Client: The target is a Fido domain-containing protein from Thermoplasmata: MDEIIYPTIEEIEYYNTIAIELFRKSKHDQAKTIEQSYISQALKKMQQHSGDIYDKAAVLLNELTYIHAFESGNKRTAFLSTKQFILKNEGKFNIYDTTDNARVMIGIREKYYAQEELREWIEHGTIRTFQR

The starting nanobody, numbered sequentially along its chain, is: QVQLVESGGGSVQAGGSLRLSCAASGYTEDIFLMAWFRQAPGKGDERVAVIDRDGTMINYADSVKGRFTISQDNAKNTVYLQMNSLKPEDTALYYCASANPYPSPKTPINWGQGTQVTVSS

Co-folded model of the target and the binder:
Amino acid sequence: MDEIIYPTIEEIEYYNTIAIELFRKSKHDQAKTIEQSYISQALKKMQQHSGDIYDKAAVLLNELTYIHAFESGNKRTAFLSTKQFILKNEGKFNIYDTTDNARVMIGIREKYYAQEELREWIEHGTIRTFQR
Amino acid sequence: QVQLVESGGGSVQAGGSLRLSCAASGYTEDIFLMAWFRQAPGKGDERVAVIDRDGTMINYADSVKGRFTISQDNAKNTVYLQMNSLKPEDTALYYCASANPYPSPKTPINWGQGTQVTVSS
């Protein structure tokens, strides 16, 4: 497939709105972009990264989780954005909701995983457990 | 342009069970998330459970973990909430929500009108 469909800044901000509205713990959580330029930088890095859609998805997941572009919901926004990117490009998103996924997302924030490990997680659903 | 209709509410004694349904109609092909919320009298909304279309994301409020189960029948565009071991604190208007993967200019979330659940001591 030569034509990859990338997310736009507007779509990623929309996924933050969804993350806040459907996963909120508190009525005080609000969908708010703190730094839109961080979103554009993440997208540029993703687009410039060589490899297939899974390699690019791993970049997006890592960047949006780490960069803190939103007031709240950064991890859920990163996850939703990455899933929709894979699905729009006719890939298979093999990460299933388990208690291990919450720990993996913490590990991403802590820079515990290499990019290749994240791509394998997205494509095949396997990843080593985050250990402190 | 998604319409959501809840059903299955009613009155039950503490310890009992109920199963709620939320049927979606209209432009349902693009729904990627569905959720249950509840609003008790005089209180704000609480998100109860959320599920995505392929089941990779399921989340529960702490107050219902282990007692409530969200599930879906994609062929019927319907999401369910199985509620076991009900407590008087679960008394609320229960309503569902849906989200599409595309930005919506007016309403990113579609809301149902709700079904009443009353749990007596």

Consultant: All structures and binding effects here are computational predictions, with no experimental measurements behind them.

Client: Binder I109, in CDR3, rests against target I18, E21 and L22. Does I109W make a better or a worse binder?

Consultant: A worse one, by prediction. Tryptophan keeps only L22, and binder F37, A99 and P108 lose contacts too. The bulky ring probably fits poorly and unsettles its neighbours.

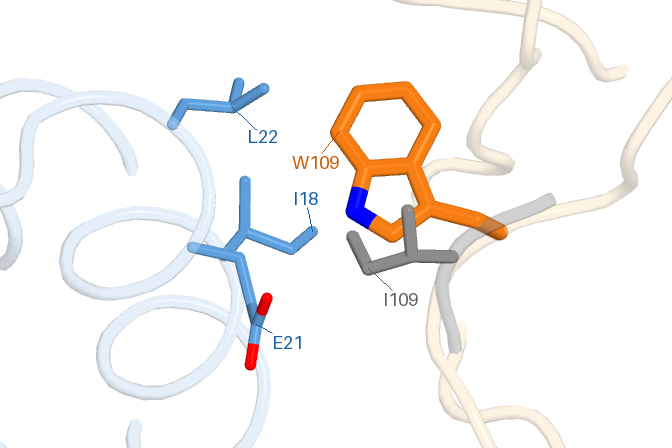
I109W near target I18, E21 and L22, with the old side chain gray, the new one orange and target residues blue. Throughout, dashed lines are the polar contacts of just the one model drawn; the discussion ignores those that don't recur across predictions.

Client: Binder V50, in CDR2, touches target F23. Say whether V50M hurts or helps binding.

Consultant: It is predicted to hurt. Methionine still reaches F23, but binder N59 no longer does, suggesting that the longer chain crowds this shared patch.

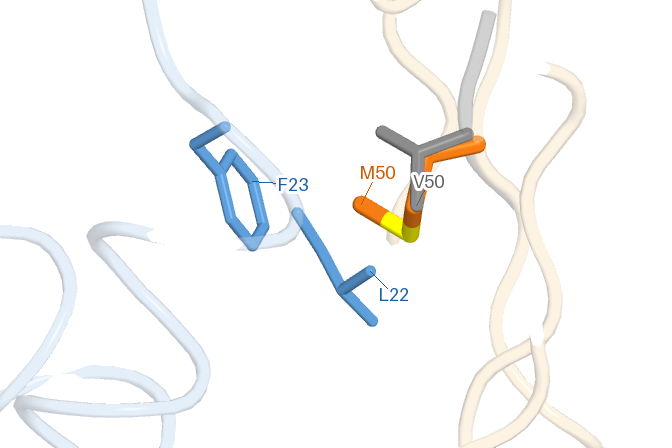
V50M beside target L22 and F23.

Client: The backbone of binder I58, in CDR2, hydrogen-bonds to target D97. Does I58T render the binder less effective?

Consultant: No; it is modelled as about equally effective. The bond survives, as it needs no particular side chain, though binder P108 loses its bond to target Y14.

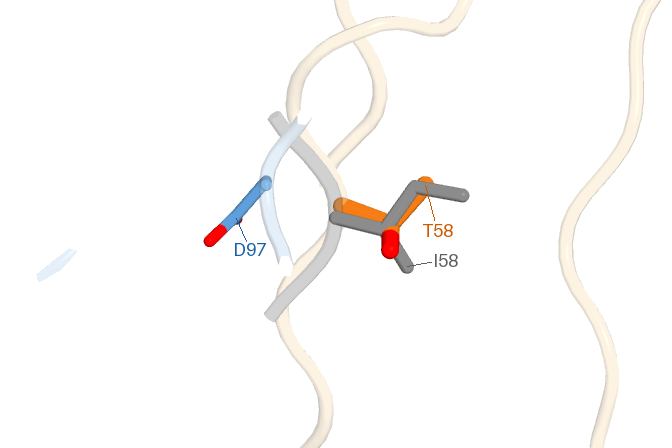
I58T beside target D97.

Client: Binder A99, in CDR3, sits against target I18. Is the candidate with A99L better or worse?

Consultant: Worse, as computed. Leucine reaches both I18 and L22, but binder L33 loses L22 and contacts shift along CDR3. The extra bulk seems to displace existing packing.

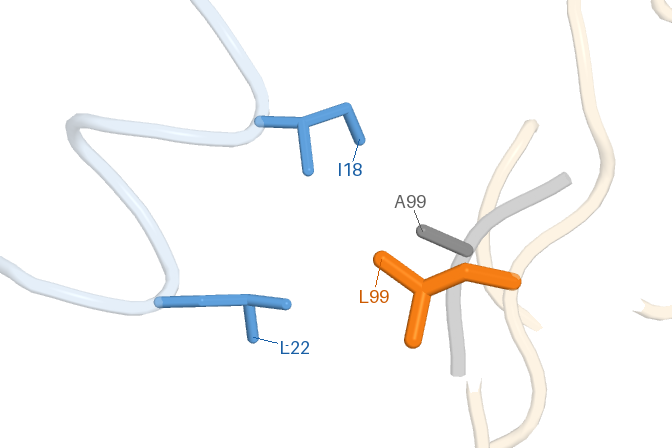
A99L with target I18 and L22.

Client: At that same alanine beside target I18, does A99K hurt or help?

Consultant: It hurts greatly in the prediction. No reliable bound arrangement emerges, so there are no contacts to interpret. Plausibly, a long, charged chain is costly to bury against a hydrophobic surface.

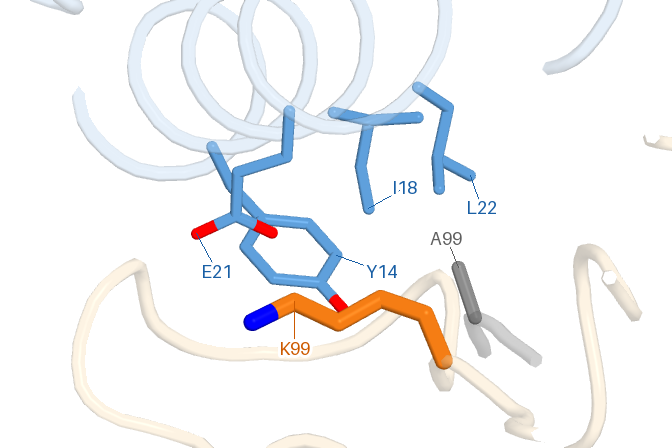
A99K with target Y14, I18, E21 and L22.

Client: Binder P101, in CDR3, makes a backbone hydrogen bond to target Y15. Does P101S weaken binding?

Consultant: No, predicted binding improves, and this candidate replaces the starting design as the incumbent. Serine keeps the same bond, so that contact doesn't explain the gain. Removing proline's ring may let the loop settle more comfortably.

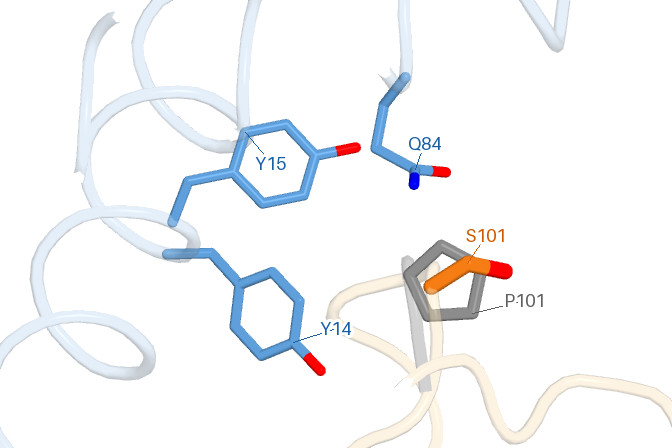
P101S near target Y14, Y15 and Q84.

Client: With S101 carried forward, binder P103 in CDR3 lies against target E11 and Y14. Could you assess whether P103L makes a better or a worse binder?

Consultant: Neither; it is expected to stay comparable. Leucine retains Y14, while binder S101 loses its bond to target Y15 and binder D45 its salt bridge to target R24. Why these losses cost so little is unclear.

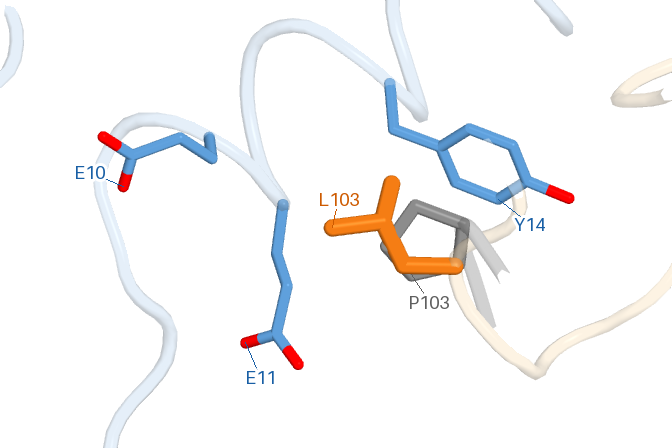
P103L near target E10, E11 and Y14.

Client: Binder I58 now only grazes target D97. Say whether I58F hurts or helps.

Consultant: Neither, by prediction. Phenylalanine also just grazes D97, so the ring apparently finds nothing to grip. Binder D45 and I109 lose contact with target R24 and I18, respectively, without evident cost.

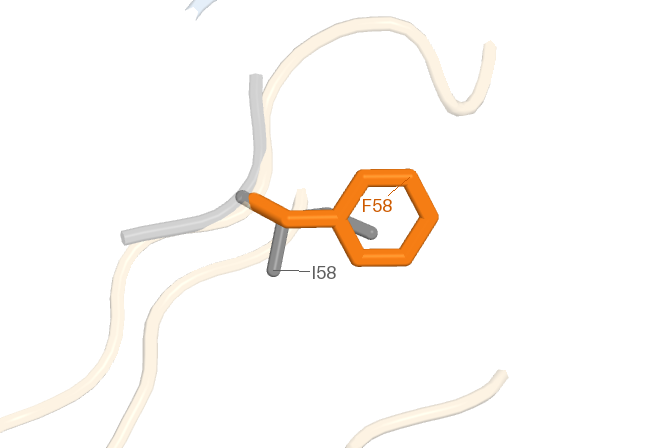
I58F, with no target residue close enough to draw.

Client: Binder L33, in CDR1, leans on target L22. Does L33A make the binder less effective?

Consultant: No; computed binding is similar. Alanine scarcely reaches L22 and F23, and CDR3 contacts rearrange. Binder A35 now meets L22, which may compensate.

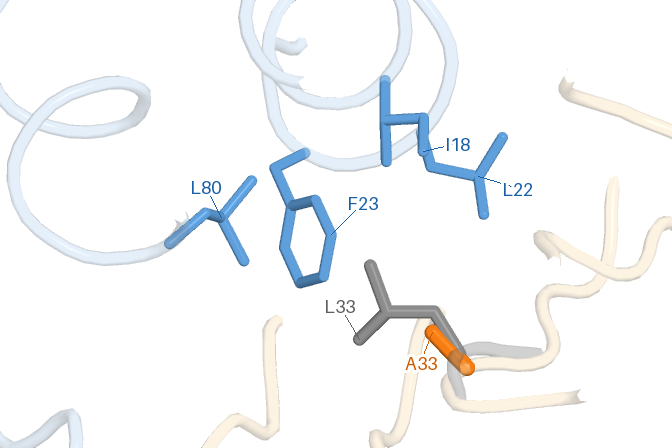
L33A among target I18, L22, F23 and L80.

Client: Binder S101 bonds through its backbone to target Y15. Is S101T better or worse?

Consultant: Neither; the prediction is comparable, so serine stays. Threonine instead hydrogen-bonds to target Q84 and touches K88, while binder D45 and Y102 lose their links to target R24 and Y14. Gains and losses may cancel.

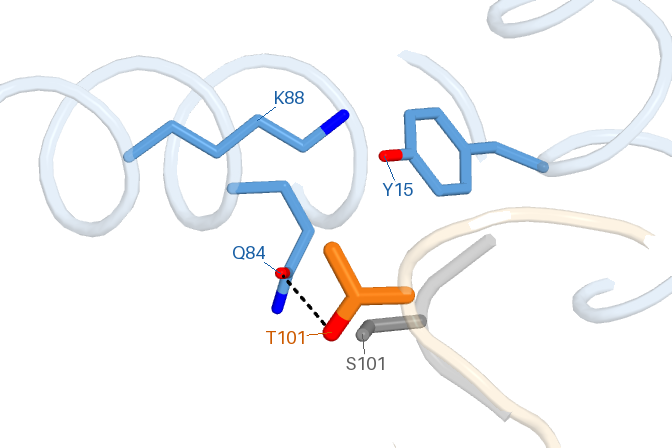
S101T with target Y15, Q84 and K88.

Client: Binder D54, in CDR2, forms a salt bridge with target K83. Does D54Y hurt or help?

Consultant: Neither, as modelled. Tyrosine gives up the bridge and merely brushes target L87, while CDR3 contacts shift. Binder D52 and T56 still engage K83, perhaps making this charge dispensable.

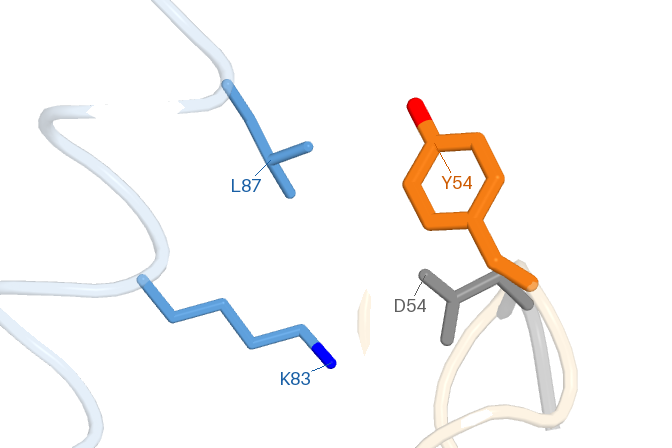
D54Y near target K83 and L87.

Client: Binder N100, in CDR3, has a backbone hydrogen bond to target Y14. Does N100G render the binder less effective?

Consultant: No, it is predicted to be more effective, and G100 joins S101 in the incumbent. The Y14 bond persists, binder S101 gains hydrogen bonds to target Q84 and K88, and binder F32 meets target L80. Glycine's backbone freedom probably lets the neighbouring serine reach new partners.

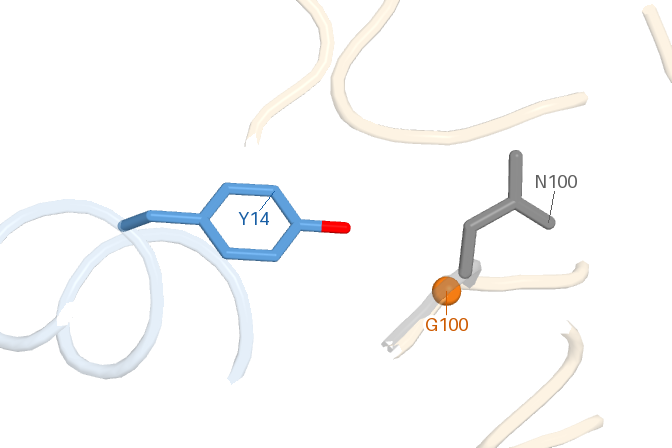
N100G beside target Y14.

Client: In this incumbent, binder P103 contacts target E10, E11 and Y14. Does P103L make a better or a worse binder here?

Consultant: A worse one, by prediction. Leucine finds no stable contact, and binder S101 loses its bonds to Q84 and K88, although binder F32 gains packing. Proline may support the loop shape that glycine permits, which would explain why the same substitution is neutral alongside N100.

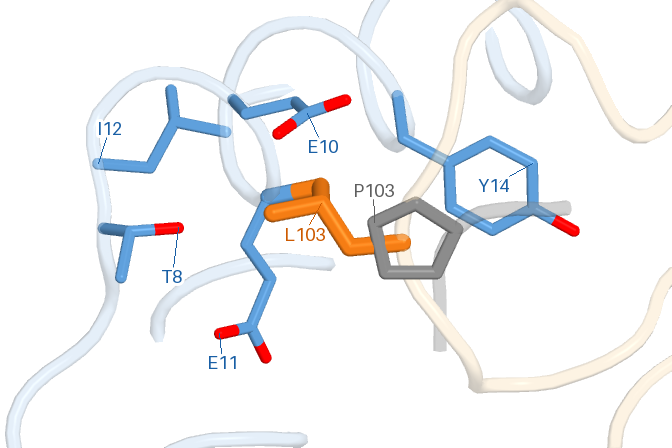
P103L with target T8, E10, E11, I12 and Y14.

Client: Binder Y102, in CDR3, lies against target K88. Say whether Y102R hurts or helps.

Consultant: Neither, as computed. Arginine bonds through its backbone to target Y14, while binder S101 loses Q84 and K88, and binder R47 its packing against target L22. The contacts don't explain the tie, and they caution against treating serine's extra bonds as essential.

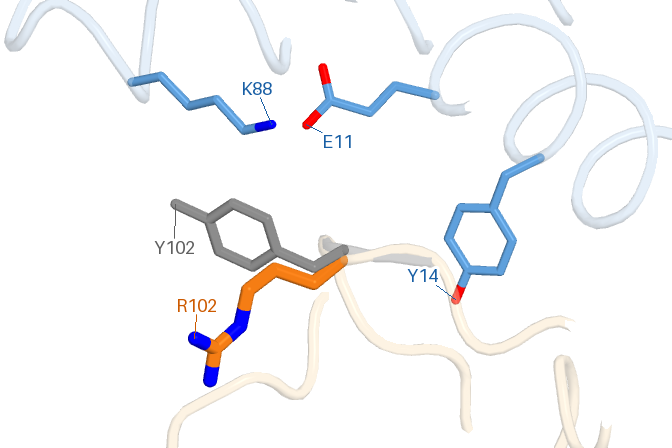
Y102R near target E11, Y14 and K88.

Client: Binder I58 still hardly reaches target D97. Does I58N weaken binding?

Consultant: No; expected binding is about equal. Asparagine is just as marginal and other contacts hold, suggesting that hydrophobicity matters little here.

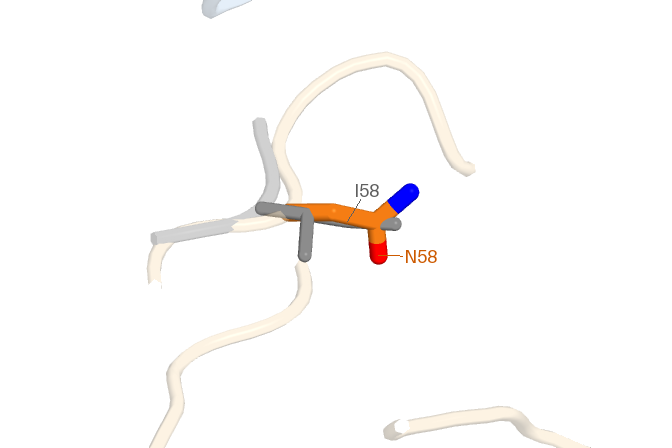
I58N, with no target residue near enough to show.

Client: Given that same faint contact with target D97, is I58R better or worse?

Consultant: Neither; it stays comparable in the prediction. Arginine forms no salt bridge with D97, and binder R47 loses its hydrogen bond to target L22. This side chain seems poorly placed to exploit the opposite charge.

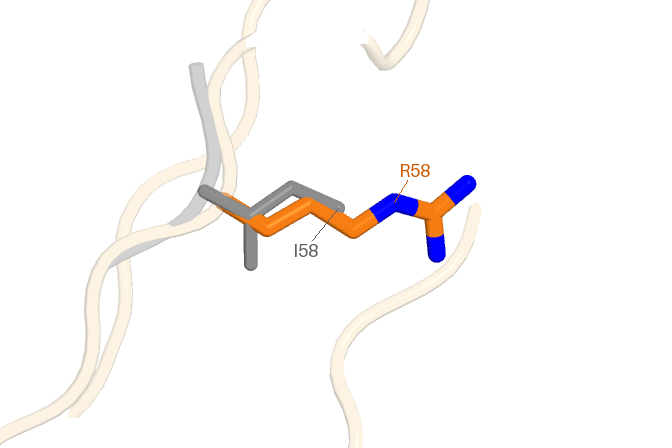
I58R, with no target residue within drawing range.

Client: Binder S101 hydrogen-bonds to target Q84 and, through its backbone, to Y15 and K88. Does S101P hurt or help?

Consultant: It is predicted to hurt. Only the Y15 bond remains. Proline lacks a hydroxyl and restricts the backbone; since it trails serine beside either N100 or G100, that restriction is a likely cause.

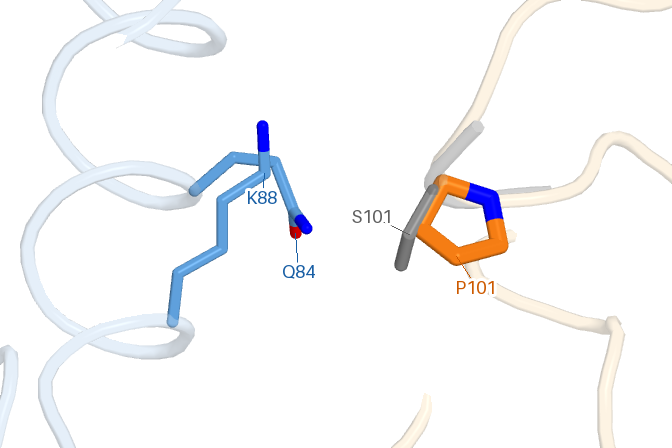
S101P near target Q84 and K88.

Client: Which design comes out best overall?

Consultant: The incumbent carrying N100G and P101S: QVQLVESGGGSVQAGGSLRLSCAASGYTEDIFLMAWFRQAPGKGDERVAVIDRDGTMINYADSVKGRFTISQDNAKNTVYLQMNSLKPEDTALYYCASAGSYPSPKTPINWGQGTQVTVSS

Its predicted binding is far better than the starting design's, with moderate confidence in the modelled interface.

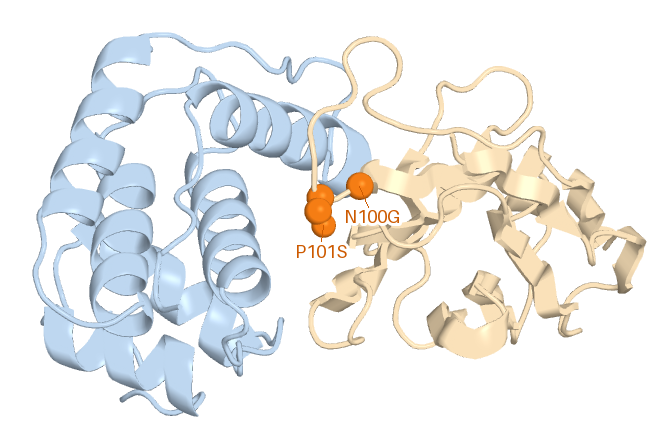
The whole final complex, target pale blue and binder pale orange, with the substitutions N100G and P101S as orange spheres.

Client: What does this target want from a binder?

Consultant: The predictions favor snug, largely hydrophobic packing around target I18, L22 and F23, supplied by binder L33, F37, V50, M57, A99 and I109, with help from R47 and N59. Binder F32 covers target L80 and Q84. Target K83 takes acidic and hydroxyl partners from binder D52, D54 and T56, and T56 also pairs its backbone with that of target D97. Not every contact is indispensable: L33A and D54Y are each tolerated, and binder position 58 accepts varied chemistry without gain.

Against target Y14, Y15, Q84 and K88, they favor a CDR3 with glycine at 100 and a small hydroxyl residue at 101, where threonine matches serine at least alongside N100. Position 102 accepts tyrosine or arginine, while proline is best kept at 103 once glycine is present. They disfavor proline at 101, the larger hydrophobic side chains tried at 50, 99 and 109, and above all lysine at 99.